Engineer: The target is the KaiB domain-containing protein from Thiosulfativibrio zosterae: MLEMPGVIMYKFRLFYVANKSSESKIAAFKESLQANMIEPWDLELIDVMEKPEIAAENNIFATPTLIRNLPEPVKKLIIDLTKLNDIVLQLTK

The starting minibinder is: SLSIKELLDILEEMIKENPEKYIAEIIIAVWKLKEIVKDGKDKKKLIKILEKAIKIYEEIGNKDDVSKRFLKVLEDFLKEVKKL

This is the structural model for those sequences.
Amino acid sequence: MLEMPGVIMYKFRLFYVANKSSESKIAAFKESLQANMIEPWDLELIDVMEKPEIAAENNIFATPTLIRNLPEPVKKLIIDLTKLNDIVLQLTK
Amino acid sequence: SLSIKELLDILEEMIKENPEKYIAEIIIAVWKLKEIVKDGKDKKKLIKILEKAIKIYEEIGNKDDVSKRFLKVLEDFLKEVKKL
């Protein structure tokens, strides 16, 4: 699918282990993306316990890990979900 | 990127240090090992490590849903590795 001309589309995958703590932090992360991202974005959540094959295919070594698949080049970041401002800055460089 | 021996050593260390801390890392390491370990002593070592991890999680007691899910994942991995 072609992206709109002149508009950068961001596509993220977040690899994590689902539990009460991580779900709360992920909700806050989504709110931070909504508040701070000007560009269109999409976030796919991958629970490593449910889909270990996808984590292995993406060479995930730790969680939480975020992959920015778009725009190129692909970025992979081991992240601290308690530091949301740092994450958004890293994602848009 | 890591060799089979390095992965086995890291896996064993994570389980010994604090198994509840490294749930995702253990799952990922075991999944990678499943794909590259064929048979012989590395397979036997992986089986022993998985059996130890299962015993530890049974003894810790299942205090929450995450621990119960993890124990089941480990049991499924062990069954799969034994069939390799």
């Amino acid at each position: 699918m072609l992206e709109m001309p002149g508009v950068i589309m961001y596509k993220f995958r977040l690899f994590y282990v689902a539990n009460k703590s991580s779900e709360s932090k992920i909700a806050a992360f989504k709110e931070s993306l909504q508040a701070n991202m000007i560009e269109p974005w999409d976030l796919e959540l991958i629970d490593v316990m449910e889909k270990p094959e996808i984590a292995a295919e993406n060479n995930i070594f730790a969680t939480p890990t975020l992959i920015r698949n778009l725009p190129e080049p692909v970025k992979k970041l081991i992240i601290d979900l308690t530091k949301l401002n740092d994450i958004v800055l890293q994602l848009t460089k | 990127s890591l060799s089979i021996k390095e992965l086995l050593d890291i896996l064993e260390e994570m389980i010994k240090e604090n198994p509840e801390k490294y749930i995702a890392e253990i799952i990922i390491a075991v999944w990678k090992l499943k794909e590259i370990v064929k048979d012989g002593k590395d397979k036997k070592k992986l089986i022993k490590i998985l059996e130890k991890a299962i015993k530890i999680y049974e003894e810790i007691g299942n205090k929450d849903d995450v621990s119960k899910r993890f124990l089941k994942v480990l049991e499924d991995f062990l069954k799969e590795v034994k069939k390799l």

Analyst: Every structure and outcome here is predicted by computation, not measured.

Engineer: What happens when the binder's isoleucine 27 goes to aspartate and phenylalanine 70 to isoleucine?

Analyst: Ile27, in binder helix 2, rests against target Val48, Met49 and Pro52, while Phe70, in helix 4, grazes Met49. The modelled interface deteriorates sharply, leaving no reliable pose. Burying a carboxylate against that nonpolar patch is probably costly, though either mutation could contribute.

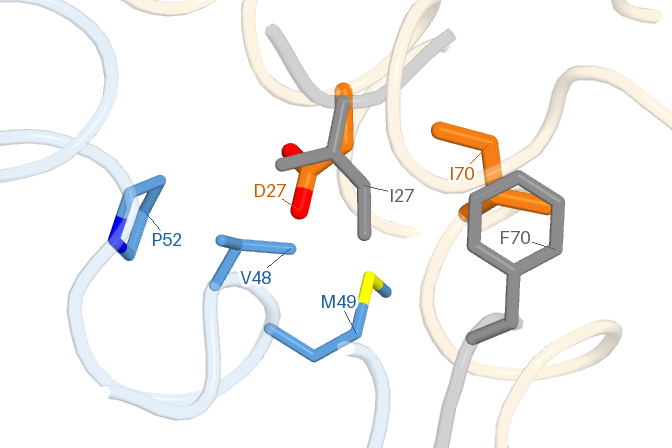
Isoleucine 27 to aspartate and phenylalanine 70 to isoleucine near target Val48, Met49 and Pro52, with old side chains gray, new ones orange and target residues blue. Only one of the repeated predictions is pictured each time, with dashes for its possible hydrogen bonds; some don't hold up in repeat predictions, and the text doesn't count them.

Engineer: And isoleucine 23 to phenylalanine with alanine 24 to proline?

Analyst: In helix 2, Ile23 touches target Met49, and Ala24 meets target Val48 and Thr63. This variant's modelled interface deteriorates badly, and its placement is uncertain. Proline may distort the helix, or the phenyl ring may crowd the target.

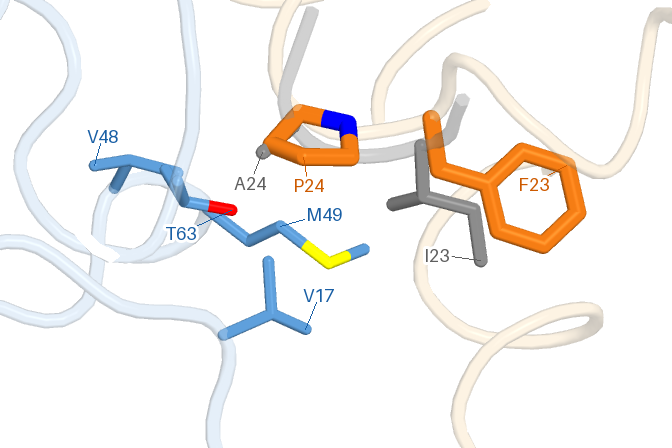
Isoleucine 23 to phenylalanine and alanine 24 to proline near target Val17, Val48, Met49 and Thr63.

Engineer: What about isoleucine 15 to valine and alanine 24 to glycine?

Analyst: Ile15, in helix 1, has no consistent target contact; Ala24 faces target Val48 and Thr63. The modelled interface improves greatly, so both mutations enter the parent sequence. Val15 stays off the interface, Gly24 skims target Val17, Val48 and Thr63, and binder Ile23 now reaches Val17. Losing the methyl may let the helix settle closer, but an indirect effect of Val15 remains possible.

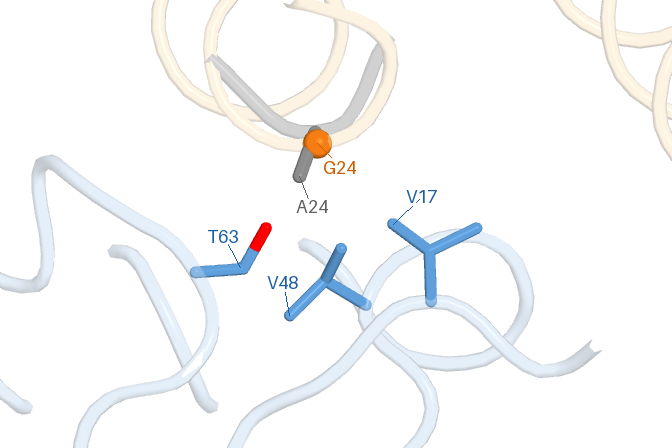
Alanine 24 to glycine beside target Val17, Val48 and Thr63.

Engineer: How do arginine 69 to tyrosine and phenylalanine 77 to leucine fare?

Analyst: From helix 4, Arg69 forms salt bridges with target Asp47 and Glu50, hydrogen-bonds to the Ala18 backbone and leans on Met49. Phe77 brushes target Pro52. A large deterioration follows in the modelled interface, with no dependable pose. Neutral tyrosine cannot replace those charge pairs, a likely cause.

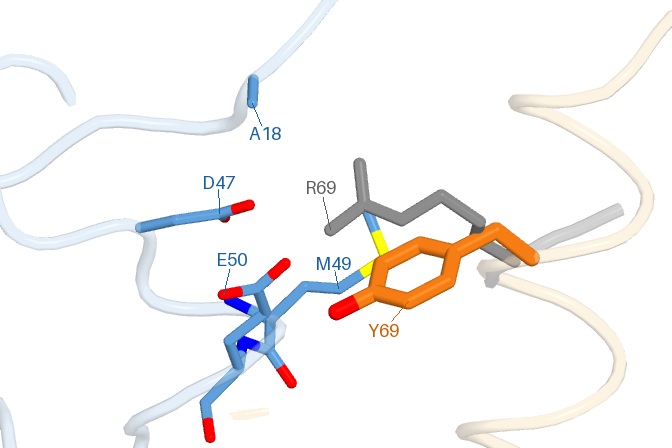
Arginine 69 to tyrosine, overlaid on the parent's pose, near target Ala18, Asp47, Met49 and Glu50.

Engineer: Take isoleucine 27 to lysine and valine 66 to phenylalanine.

Analyst: Ile27 lies against target Met49 and Pro52; Val66, in helix 4, touches target Asn19. The modelled interface deteriorates markedly. Yet Lys27 keeps those partners and hydrogen-bonds to the Met49 backbone, Phe66 spreads across target Ala18, Asn19 and Lys20, and binder Phe70 gains packing on target Val17 and Met49. The contacts don't explain the loss, though partly burying lysine's charge might.

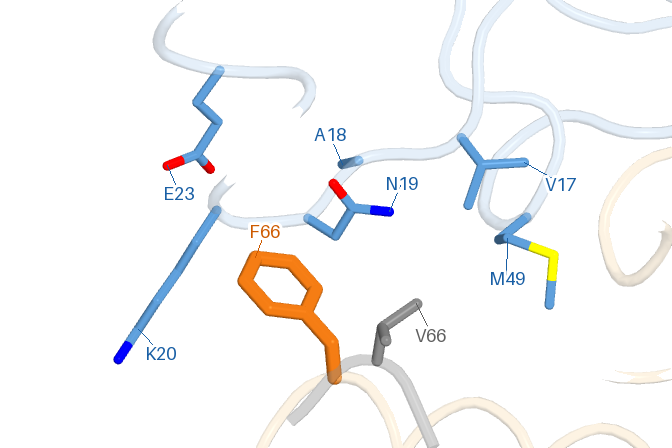
Valine 66 to phenylalanine near target Val17, Ala18, Asn19 and Lys20.

Engineer: What comes of lysine 32 to isoleucine with serine 67 to glycine?

Analyst: Lys32, in helix 2, contacts target Ala56 and Phe61, while Ser67, in helix 4, has no steady partner on the target. Here the modelled interface improves, and the parent sequence takes both mutations. Ile32 touches the same residues, and Gly67 still makes no lasting contact. A hydrocarbon side chain plausibly suits that nonpolar surface better, though the mutations aren't separated.

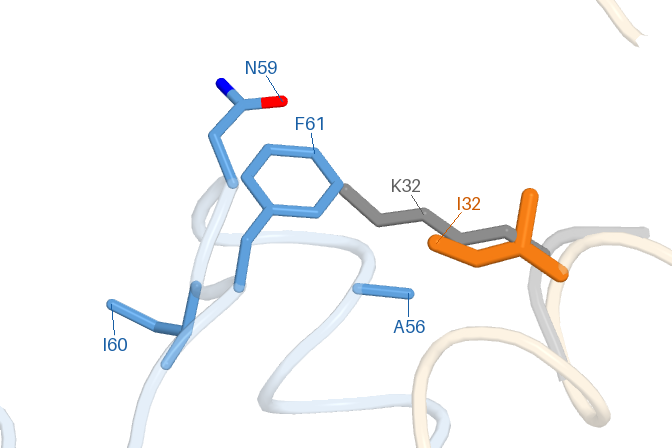
Lysine 32 to isoleucine near target Ala56, Asn59, Ile60 and Phe61.

Engineer: And glutamate 25 to tyrosine plus valine 66 to leucine?

Analyst: Glu25, in helix 2, sits against target Ala62 and hydrogen-bonds to the Thr63 backbone; Val66 meets target Asn19. The result is a steep deterioration of the modelled interface. Neither new residue holds a target contact, and binder Ile23 loses target Met49. The missing hydrogen bond may have helped position the helix.

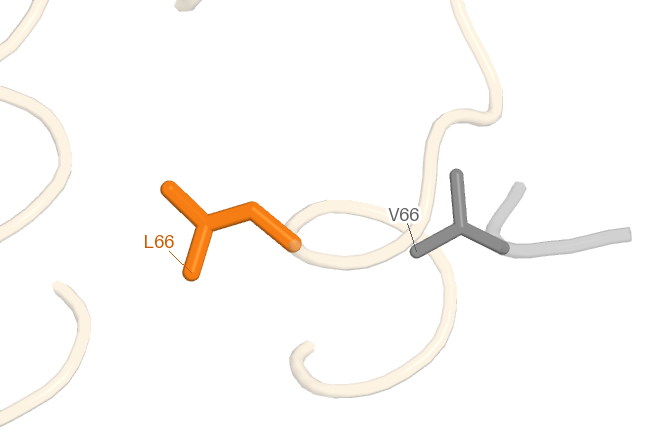
Valine 66 to leucine, with the old binder overlaid on the new pose and no target residue near enough to draw.

Engineer: Suppose glutamate 25 goes to leucine and phenylalanine 70 to alanine.

Analyst: Glu25 holds the target's Ala62–Thr63 loop, and Phe70 now packs against target Met49. The modelled interface deteriorates severely, with no credible pose. Leucine's side chain cannot hydrogen-bond and alanine removes the ring, so either could be responsible.

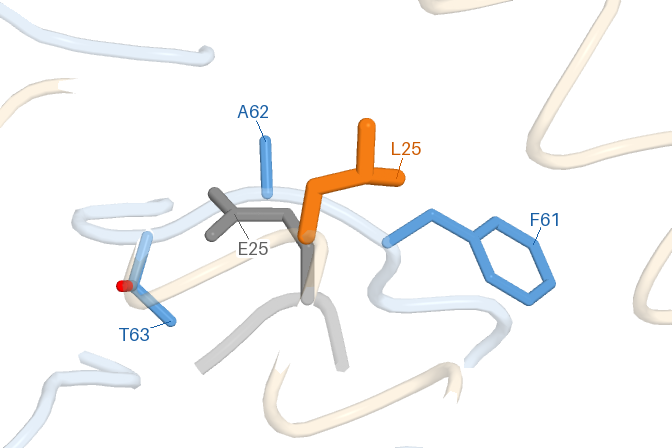
Glutamate 25 to leucine near target Phe61, Ala62 and Thr63.

Engineer: How about glutamate 25 to serine and tryptophan 31 to isoleucine?

Analyst: Glu25 bonds to target Thr63, while Trp31, in helix 2, covers Pro52, Glu53 and Ala56 on a target helix. For this pair the modelled interface deteriorates greatly, and no trustworthy arrangement emerges. Serine may be too short, and isoleucine lacks the indole's broad face.

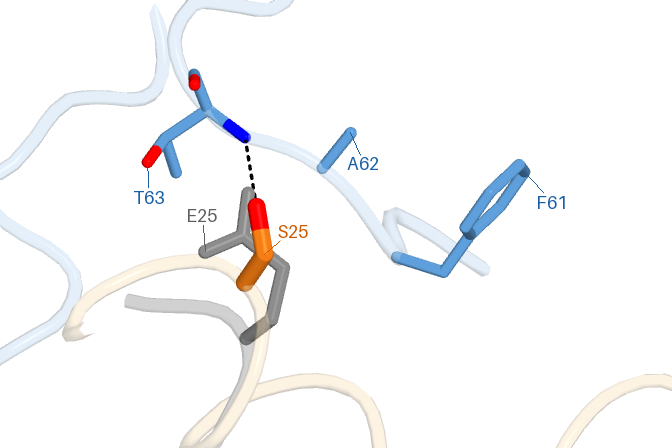
Glutamate 25 to serine near target Phe61, Ala62 and Thr63.

Engineer: What of isoleucine 23 to leucine with phenylalanine 70 to valine?

Analyst: Both binder residues touch target Met49, and Ile23 also meets Val17. The modelled interface deteriorates. Val70 still reaches Met49, but Leu23 only grazes its partners, and binder Ile27 loses target Pro52. Shape seems to matter here as well as hydrophobicity.

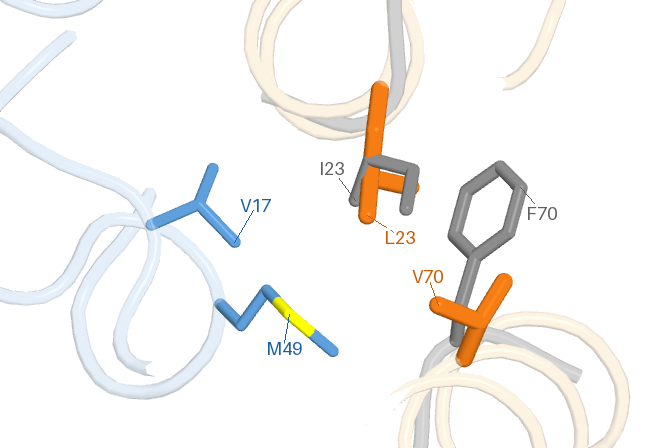
Isoleucine 23 to leucine and phenylalanine 70 to valine beside target Val17 and Met49.

Engineer: And glutamate 25 to aspartate with arginine 69 to histidine?

Analyst: Glu25 engages target Ala62 and Thr63; Arg69 engages target Ala18, Asp47, Met49 and Glu50. This brings a deterioration in the modelled interface. Asp25 keeps glutamate's contacts and adds another hydrogen bond to Thr63, whereas His69 retains only Met49. That points toward arginine's lost polar contacts, without proving it.

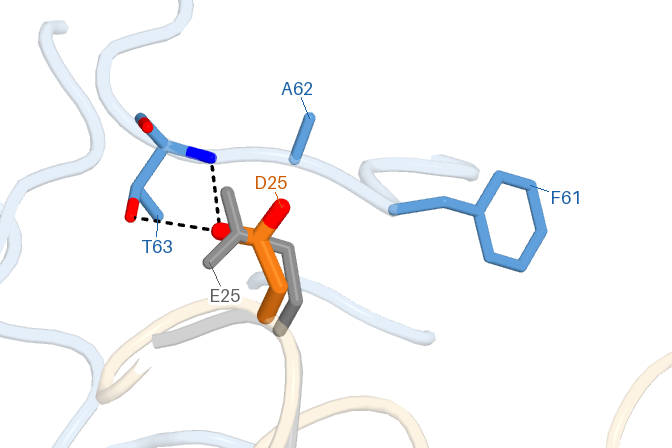
Glutamate 25 to aspartate near target Phe61, Ala62 and Thr63.

Engineer: Consider glycine 24 to proline and isoleucine 28 to glutamate.

Analyst: Gly24 lightly touches target Val17, Val48 and Thr63. Ile28, in helix 2, nestles among target Val48, Ala55 and Ile60. The modelled interface deteriorates heavily, without a convincing pose. Proline may strain the helix, and glutamate would put charge into a hydrophobic patch.

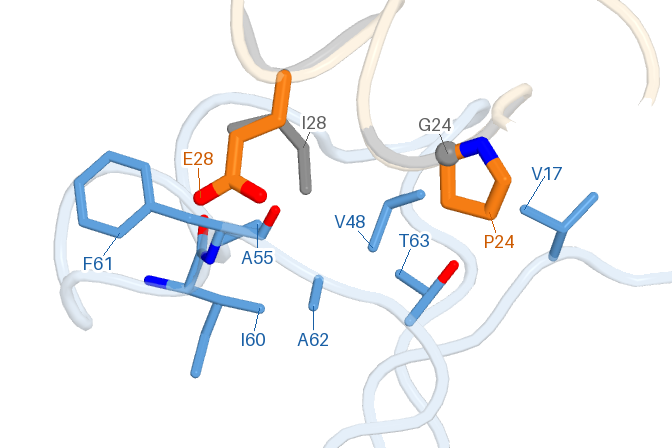
Glycine 24 to proline and isoleucine 28 to glutamate, overlaid on the parent's pose, near target Val48, Ala55, Ile60 and Thr63.

Engineer: What if arginine 69 goes to tyrosine alongside phenylalanine 70 to glycine?

Analyst: Both contact target Met49, and Arg69 also holds Ala18, Asp47 and Glu50. Deterioration of the modelled interface is large. Tyr69 keeps only Met49, which Gly70 hardly reaches. The missing salt bridges, hydrogen bond and ring probably all count.

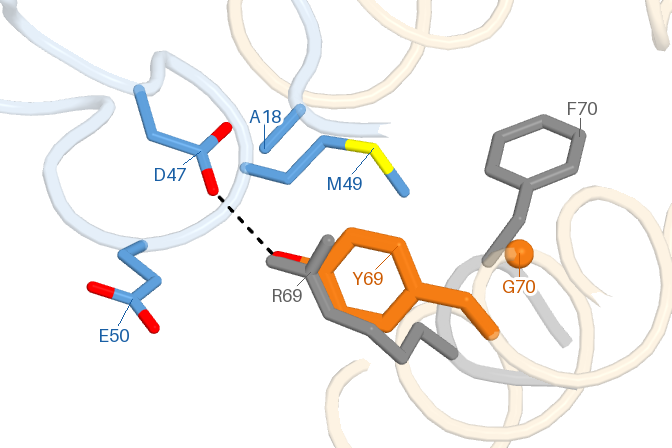
Arginine 69 to tyrosine and phenylalanine 70 to glycine near target Ala18, Asp47, Met49 and Glu50.

Engineer: And glutamate 25 to arginine with phenylalanine 70 to leucine?

Analyst: Glu25 bonds to the target's Thr63 backbone, and Phe70 rests on target Met49. The modelled interface deteriorates drastically, leaving the pose unresolved. Arginine cannot accept a hydrogen bond as a carboxylate does, and leucine may fit less well than the ring.

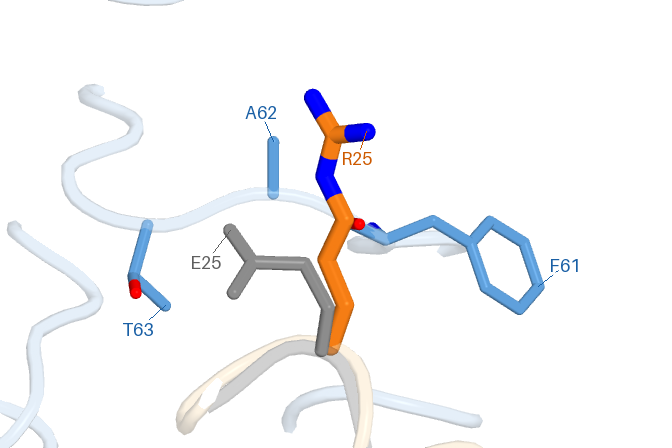
Glutamate 25 to arginine near target Phe61, Ala62 and Thr63.

Engineer: Where do isoleucine 28 to glutamine and tryptophan 31 to tyrosine lead?

Analyst: Ile28 contacts target Val48, Ala55 and Ile60; Trp31 spans target Pro52, Glu53 and Ala56. Together the mutations make the modelled interface deteriorate substantially. Tyr31 keeps tryptophan's partners, while Gln28 touches Ala55 and hydrogen-bonds to the Ile60 backbone but loses Val48. Binder Ile27 and Ile32 also lose target Pro52 and Ala56, respectively. The new bond apparently cannot repay the lost packing.

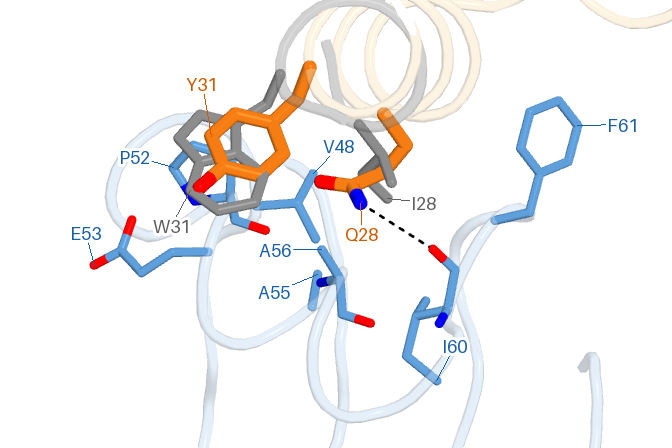
Isoleucine 28 to glutamine and tryptophan 31 to tyrosine near target Val48, Pro52, Glu53, Ala55, Ala56 and Ile60.

Engineer: How does glutamate 25 to tyrosine do with tryptophan 31 to lysine?

Analyst: Glu25 meets target Ala62 and Thr63, and Trp31 lies over target Pro52, Glu53 and Ala56. The modelled interface deteriorates sharply, and the binder finds no clear position. Lysine could in principle pair with Glu53, but that seems poor compensation for losing both indole and carboxylate.

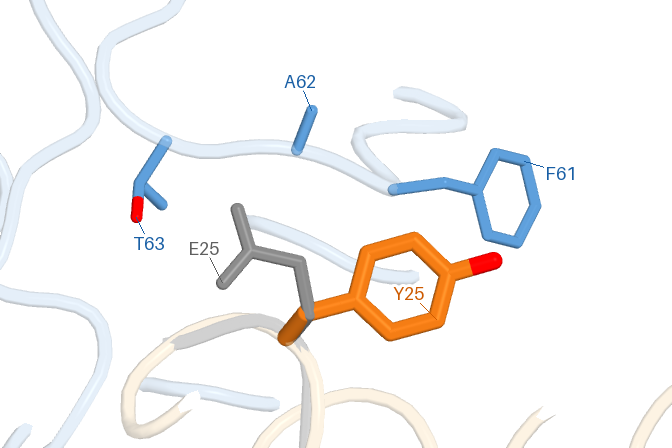
Glutamate 25 to tyrosine, overlaid on the parent's pose, near target Phe61, Ala62 and Thr63.

Engineer: And glycine 24 to isoleucine with glutamate 25 to tyrosine?

Analyst: Gly24 skims target Val17, Val48 and Thr63, next to Glu25's hold on Ala62 and Thr63. Here the modelled interface deteriorates greatly. The binder adopts a different pose, with Ile24 on target Phe61 and Tyr25 lacking steady contact. The added bulk probably doesn't fit the original arrangement.

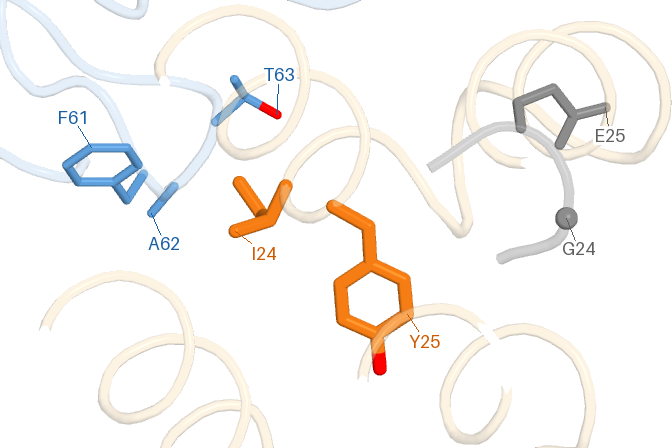
Glycine 24 to isoleucine and glutamate 25 to tyrosine, with the old binder overlaid on the new pose, near target Phe61, Ala62 and Thr63.

Engineer: Which design comes out best overall?

Analyst: The parent sequence carrying Val15, Gly24, Ile32 and Gly67. Its modelled interface is confident and greatly improved over the start: SLSIKELLDILEEMVKENPEKYIGEIIIAVWILKEIVKDGKDKKKLIKILEKAIKIYEEIGNKDDVGKRFLKVLEDFLKEVKKL

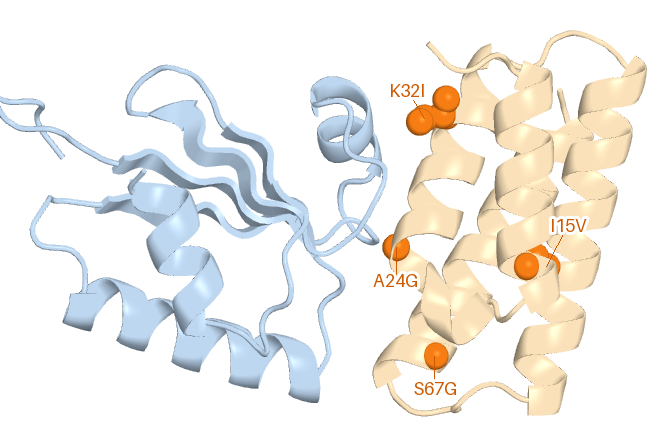
The final complex, with the target pale blue, the binder pale orange and side chains that differ from the start as orange spheres.

Engineer: So what does this target want from a binder?

Analyst: With the caution that every mutation came paired, the predictions favor a nonpolar face on binder helix 2: Ile23 against target Val17 and Met49, Ile27 against Met49 and Pro52, Ile28 against Val48, Ala55 and Ile60, broad Trp31 across Pro52, Glu53 and Ala56, and Ile32 against Ala56 and Phe61. Binder position 24 appears best kept tiny, and 25 as a carboxylate reaching the target's Thr63 backbone. On helix 4, they favor compact Val66 beside target Asn19, Arg69 pairing with target Asp47 and Glu50, and Phe70 on Met49.

They disfavor proline or bulk at binder position 24, polar or charged residues at 27 and 28, smaller side chains at 31 and 70, and giving up the charges at 25 and 69.